Sequence changes in a minibinder against a bacterial DUF4926 domain-containing protein

The starting design is a helical minibinder of 93 residues that lies against a bacterial DUF4926 domain-containing protein, or possibly one domain of it. Every structure and binding effect described here is a computational prediction rather than a measurement.

Target sequence: MNFTLYSDVILLRDLAEDNVYAGDIGTVVEQHDVPGIETGYSVEFFDMLGNTVAIVTLPMSCFRLPTCADRPAVRLMANIA

Starting design: SPVVGAVSSAEEVDEYLDELAEVMREDGASPELIERFEESRKHFVRFVEEGDEEGLRLFARYLRRRLARQGLEAAVEFLDELYEAAVEAVRRR

Modelled complex:
């Protein structure tokens, strides 16, 4: 199974250095196919005002598709100097 | 306000994407959003070239959400017109 460019996916890993965490919703912006390696995706995460928080590149297994059982929620990001 | 006419080629779409970038700047889009748009717009062009209607829809949805969240009404209107023209062009092939 491959994710579709510009569809939404849900992060399954905490990436504290990128200020994104498991359960965060991102949008697929690039697919990376390297022979012999699991398909990877670049995924873009936003704040509520539409600014990019991070773009991460991770294997496909680090993401999942949203379902009708998912309900968006707001979490406050900590400001880290 | 800018008006998108009928399009018949990916080159015409690319020219309208240049205009969209200018509309975004004039409407007050953040520099980051403009940079992301300029890096991602190649996919919109490719979707037109390939006749990928789903790709066009998802890209337009992605960009529309970003523009709307920054309150960029003129950019949203231009994008909506460009999207409709691009879909029409793909459907004619």
């Amino acid at each position: 199974m491959n994710f579709t460019l510009y569809s939404d996916v849900i992060l399954l890993r905490d990436l504290a250095e990128d200020n994104v965490y498991a359960g965060d919703i991102g949008t697929v912006v690039e697919q990376h196919d390297v022979p012999g390696i699991e398909t990877g995706y670049s995924v873009e995460f936003f704040d509520m005002l539409g600014n990019t928080v991070a773009i991460v590149t991770l294997p496909m297994s680090c993401f999942r598709l949203p379902t009708c059982a998912d309900r968006p929620a707001v979490r406050l990001m900590a400001n880290i100097a | 306000s800018p008006v998108v006419g009928a399009v018949s080629s990916a080159e015409e779409v690319d020219e309208y994407l240049d205009e969209l970038a200018e509309v975004m700047r004039e409407d007050g889009a953040s520099p980051e959003l403009i940079e992301r748009f300029e890096e991602s717009r190649k996919h919109f062009v490719r979707f037109v070239e390939e006749g990928d209607e789903e790709g066009l829809r998802l890209f337009a949805r992605y960009l529309r959400r970003r523009l709307a969240r920054q309150g960029l009404e003129a950019a949203v209107e231009f994008l909506d017109e460009l999207y409709e023209a691009a879909v029409e062009a793909v459907r004619r092939r």

The binder presents its second and third helices to the target's strands and adjoining loops. Binder H43, F47, L58, F59 and Y62 gather around target Y6, with H43 also hydrogen bonding to target E30 and Y62 to target E44. Further along helix 3, R65 and R66 form salt bridges with target D8 and E44, respectively, while R69 rests against target loop residues L49 and G50. Each round mutates the best design so far and is compared with it.

Round 1. Y62L/R69N is predicted to weaken binding greatly. Originally, binder Y62 spans target Y6, T27, V29, E44 and F46, and R69 reaches the loop at L49 and G50. The mutant cannot be placed reliably on the target. Leucine lacks tyrosine's broad ring and hydroxyl, and asparagine lacks arginine's reach, so either could be responsible. The starting design is retained.

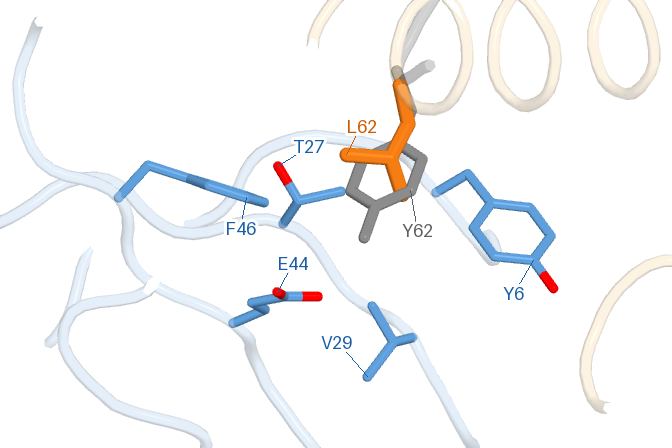
Y62L beside target Y6, T27, V29, E44 and F46, with the old side chain gray, the new one orange and target residues blue. These views use one predicted model apiece and draw its polar contacts as dashes; the text follows the consensus of the predictions, so the two can differ.

Round 2. Honestly, the E54M/F59Y mutant looks like a step backward in the prediction. In helix 3, methionine only brushes target T4, where glutamate made no lasting contact, and Y59 meets target Y6 as phenylalanine did. The added hydroxyl finds no partner on the target, but these contacts do not explain the decline. Neither mutation is kept.

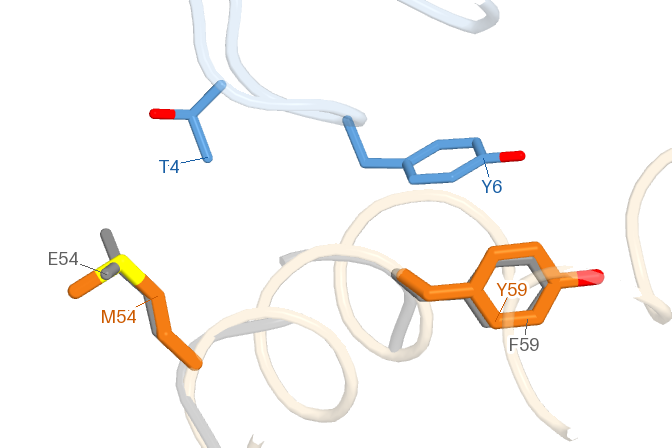
F59Y and E54M with target T4 and Y6.

Round 3. What is modeled in this case is E32L/F47L, and it appears to impair binding. Both sit in helix 2, where position 32 grazes target T52 before and after. The F47 ring covers target L5 and Y6, whereas leucine holds neither, suggesting that it is too small. Binder R36 gains a salt bridge to target E44, but H43 loses its hydrogen bond to target E30. The pair is dropped.

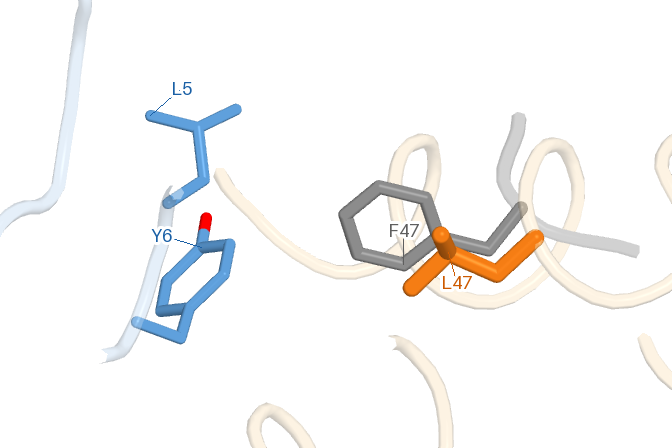
F47L with target L5 and Y6.

Round 4. F59I/R61Y, applied to this binder, yields a much looser predicted complex. Beforehand, binder F59 lies against target Y6, while R61 only skims target Y6, S7 and D8; afterward, no dependable arrangement emerges. Replacing a flat ring with a branched side chain may disturb the cluster around Y6, although the new tyrosine could also interfere. Both mutations are discarded.

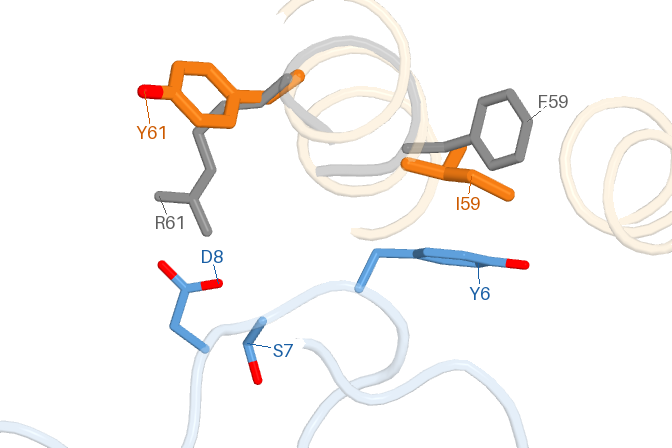
R61Y and F59I, laid onto the earlier design's pose, with target Y6, S7 and D8.

Round 5. L58I/Q70M sharply weakens predicted binding. In the starting design, L58 touches target Y6, and Q70 lightly meets target L49, G50 and N51. The mutant's placement is too uncertain to assign contacts. Isoleucine branches close to the backbone and may fit this helix poorly, while methionine gives up glutamine's hydrogen-bonding amide. The starting design stands.

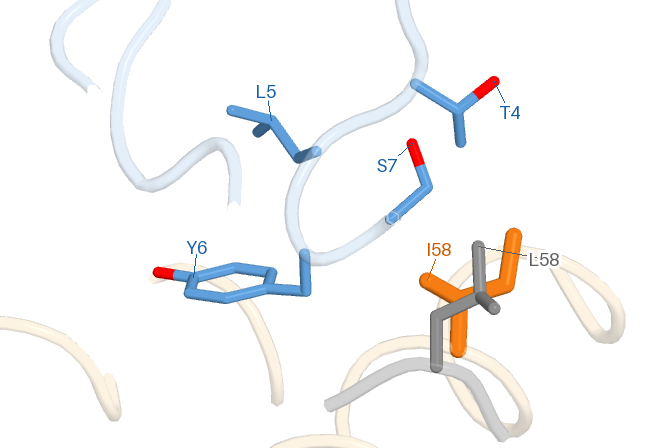
L58I with target T4, L5, Y6 and S7.

Round 6. The R61L/R66A mutant looks like a large step backward in the model. Binder R61 is peripheral, but R66 pairs with target E44, lies against F46 and hydrogen bonds to T52. Alanine can supply neither that charge nor that reach, a plausible reason why the mutant finds no convincing position, though R61L may contribute. Neither is adopted.

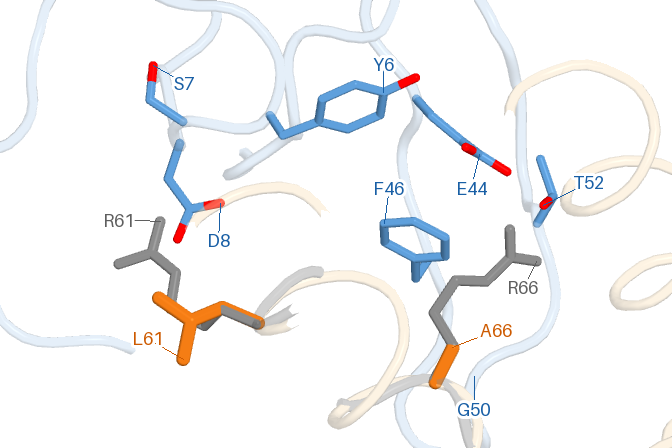
R66A and R61L, laid onto the earlier design's pose, with target Y6, S7, D8, E44, F46, G50 and T52.

Round 7. Here the model is of L58N/R66K, and it appears to enhance binding. N58 maintains the contact with target Y6. K66 preserves the E44 salt bridge and F46 contact, though not the hydrogen bond to target T52. Binder R36 also pairs with E44, so this acidic residue now has two positive partners, which may explain the gain. Both mutations enter the best design so far, with the credit undivided.

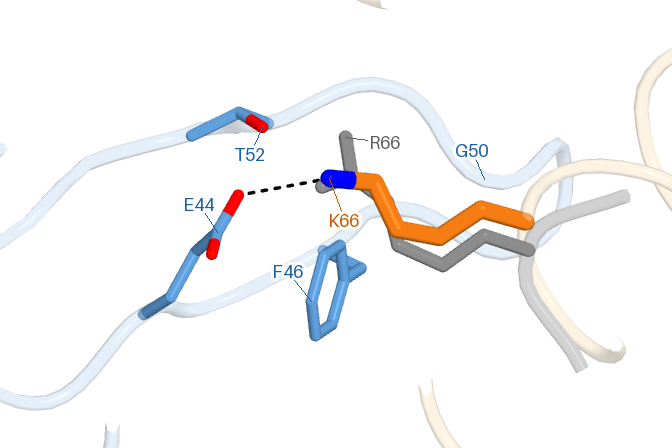
R66K with target E44, F46, G50 and T52.

Round 8. Y62W/R65K yields a binder predicted to be about equivalent to the best design so far. Tryptophan covers much the same target surface as tyrosine and still hydrogen bonds to E44. K65 trades arginine's bonds to target D8 and T27 for contact with F46. Elsewhere, binder K66 and R69 gain hydrogen bonds to target T52 and N51, while contact with target I55 and L49 slips. The exchanges may cancel out, and the pair is not carried forward.

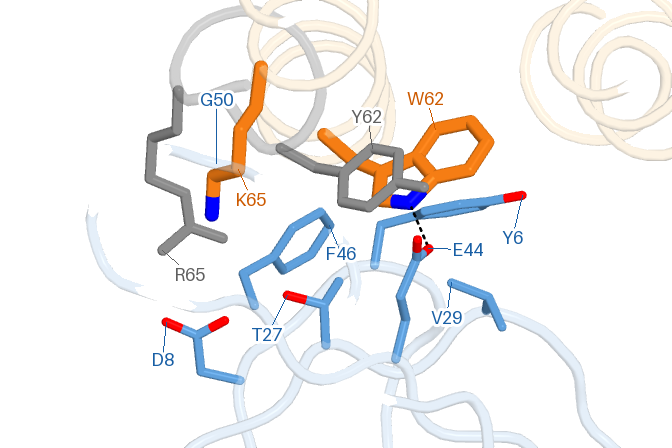
Y62W and R65K with target Y6, D8, T27, V29, E44, F46 and G50.

Round 9. L67R/Y83E is expected to weaken binding severely. Neither position, in helices 3 and 4 respectively, holds the target before or after, and the only interface loss is between binder R36 and target I55. That hardly accounts for the result. Replacing two largely hydrophobic side chains with charged ones may instead unsettle the binder's own fold. The mutations are set aside.

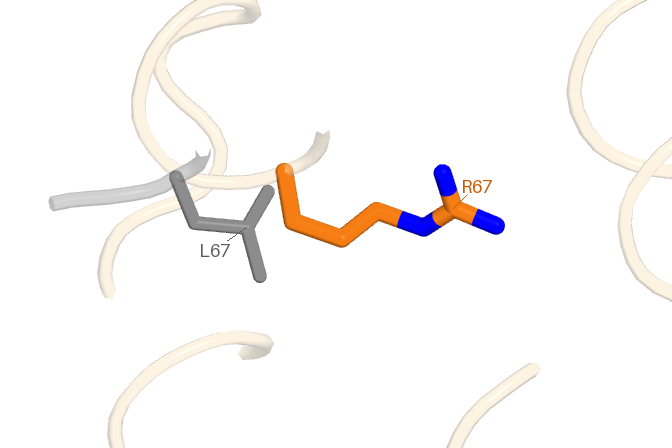
L67R, with no target residue close enough to draw.

Round 10. Honestly, the S30T/I34M mutant looks like a major step backward in the calculation. Binder position 30 lies in a loop and position 34 in helix 2, and neither has a persistent target contact in either form. The contacts leave this result unexplained, and both mutations are dropped.

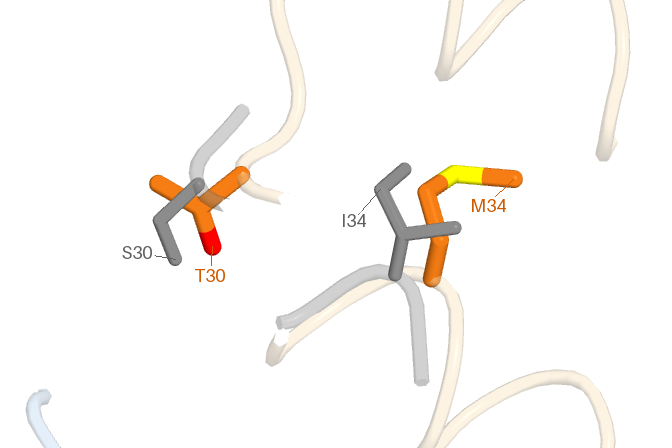
S30T and I34M, with no target residue close enough to draw.

Round 11. The model now carries E54H/K66R, which appears to impair binding greatly. In the best design so far, E54 rests against target T4, and K66 engages target E44 and F46. The mutant has no trustworthy docking position. Since arginine at 66 made both contacts in the starting design, suspicion falls on the histidine or on the combination with N58. E54 and K66 stay.

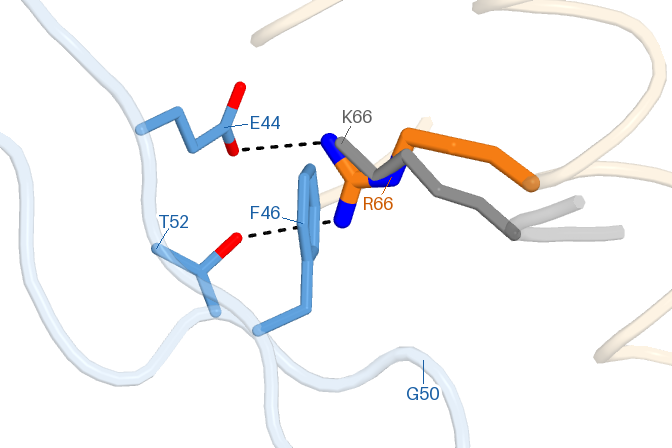
K66R with target E44, F46, G50 and T52.

Round 12. R65K/R93M, applied to this binder, yields a tighter predicted complex. This time K65 keeps the salt bridge to target D8, while exchanging the T27 hydrogen bond for contact with F46. Binder R69 also gains contact with F46 and a hydrogen bond to the backbone of target D47. Terminal position 93 stays off the interface. A closer fit around F46 may be responsible, but lysine is not tested alone. Both mutations are carried forward.

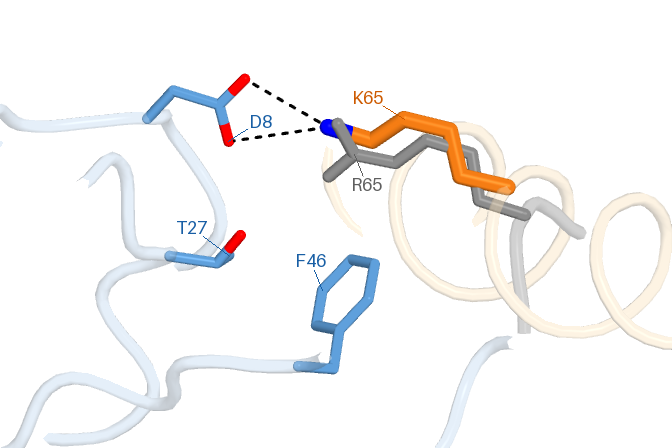
R65K with target D8, T27 and F46.

Round 13. K66N/R69I greatly weakens binding in the prediction. N66 loses the salt bridge to target E44 and only grazes the surface. Where R69 runs along target F46, M48, L49 and G50 and bonds to the D47 backbone, isoleucine reaches just G50. The salt bridge from binder K65 to target D8 also disappears. Short, uncharged side chains seem poorly suited to this stretch, and neither is kept.

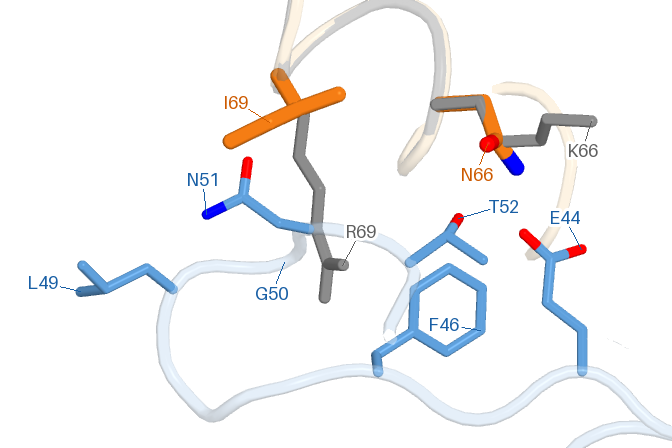
R69I and K66N, with the old binder laid onto the new pose, beside target E44, F46, L49, G50, N51 and T52.

Round 14. As modeled, the N58V/R69L mutant looks like a large step backward. V58 still touches target Y6, and L69 keeps arginine's nonpolar contacts, but it cannot donate the hydrogen bond to target D47. Binder F47 and Y62 also lose contact with target L5 and F46, respectively. Covering the loop may be insufficient without a polar anchor, although valine could share the blame. Both are discarded.

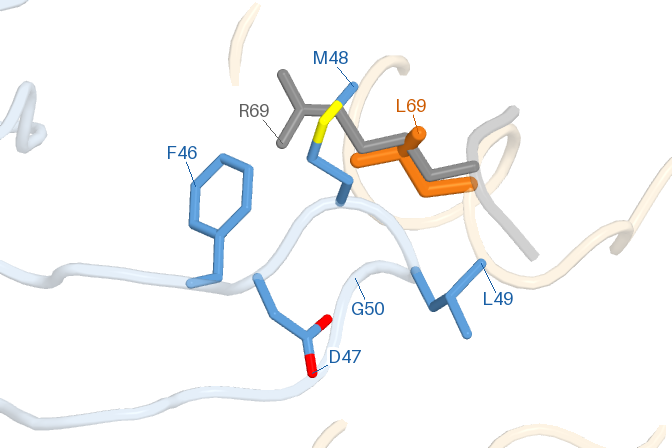
R69L with target F46, D47, M48, L49 and G50.

Round 15. What is modeled next is V13A/K42Y, and it appears to enhance binding. Position 13, in helix 1, remains away from the target. In helix 2, lysine scarcely reaches target E30, whereas tyrosine hydrogen bonds to it, perhaps because the rigid ring positions its hydroxyl well. Binder S30 and H43 gain hydrogen bonds to target N51 and Y6, and K66 meets target G50. Alanine's contribution is unknown, and both mutations join the best design so far.

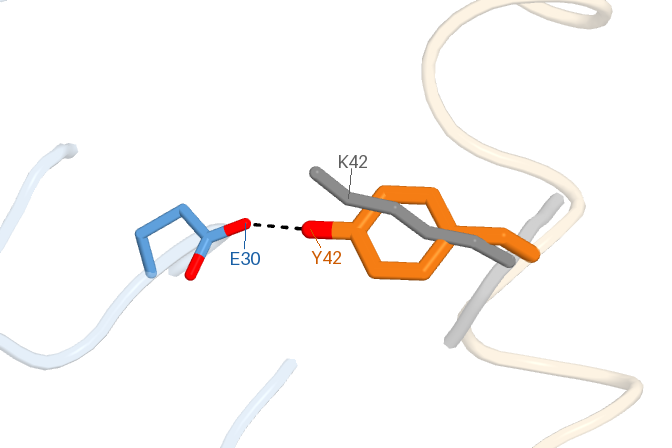
K42Y with target E30.

Round 16. N58M/Q70L yields a far looser binder in the model. By now, N58 hydrogen bonds to the backbone of target L5, and Q70 to target N51 and the L49 backbone. M58 merely lies against target Y6 and S7, and L70 against G50. The new hydrogen bonds from binder S30 and H43 vanish too. Nonpolar replacements probably leave these polar target groups without partners, and the pair is not kept.

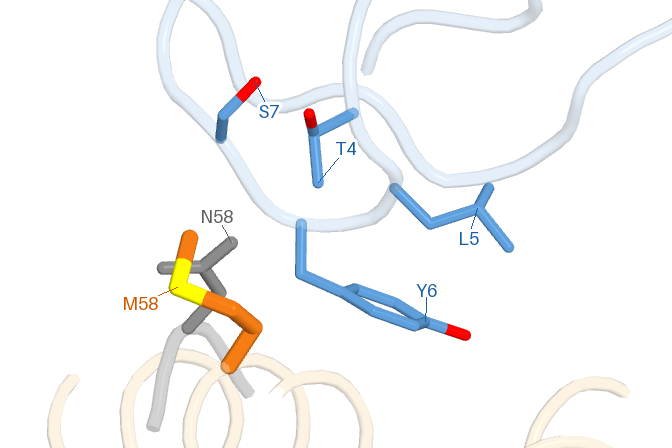
N58M with target T4, L5, Y6 and S7.

The best design overall comes from round 15 and carries V13A/K42Y/L58N/R65K/R66K/R93M. Its interface is modeled with confidence, and it is predicted to bind far better than the starting design.

Final design: SPVVGAVSSAEEADEYLDELAEVMREDGASPELIERFEESRYHFVRFVEEGDEEGLRNFARYLRKKLARQGLEAAVEFLDELYEAAVEAVRRM

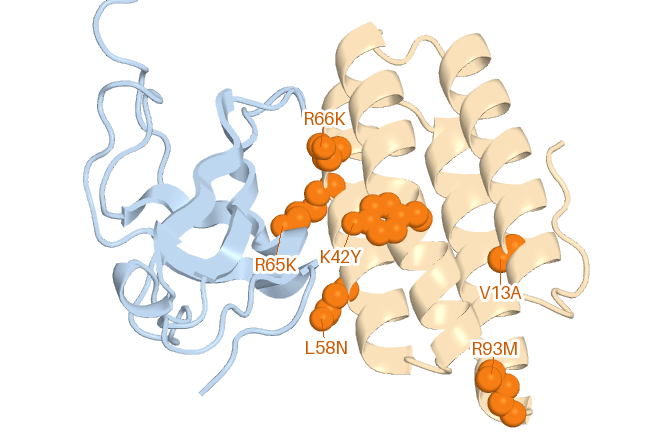
The whole final complex, with the target pale blue, the binder pale orange and side chains that differ from the start as orange spheres.

The predictions favor an aromatic center bordered by charges and hydrogen bonds, although paired mutations make each single preference an inference. Target Y6 is best surrounded by binder H43, F47, F59 and Y62, with a large hydrogen-bonding ring at 62, where tryptophan also appears tolerated. Target D8 and E44 call for long positive side chains, supplied by binder K65, K66 and R36, while target E30 suits donors such as binder Y42 and H43. At the edges, the models favor asparagine at binder position 58 for the target L5 backbone, and arginine at 69 and glutamine at 70 for the target loop from D47 to N51. They disfavor shrinking the aromatic residues, removing the charge at 66 and making these polar edges hydrophobic. Even positions away from the target, such as binder I34, L67 and Y83, warrant caution, since mutants involving them fare much worse with little visible change at the interface.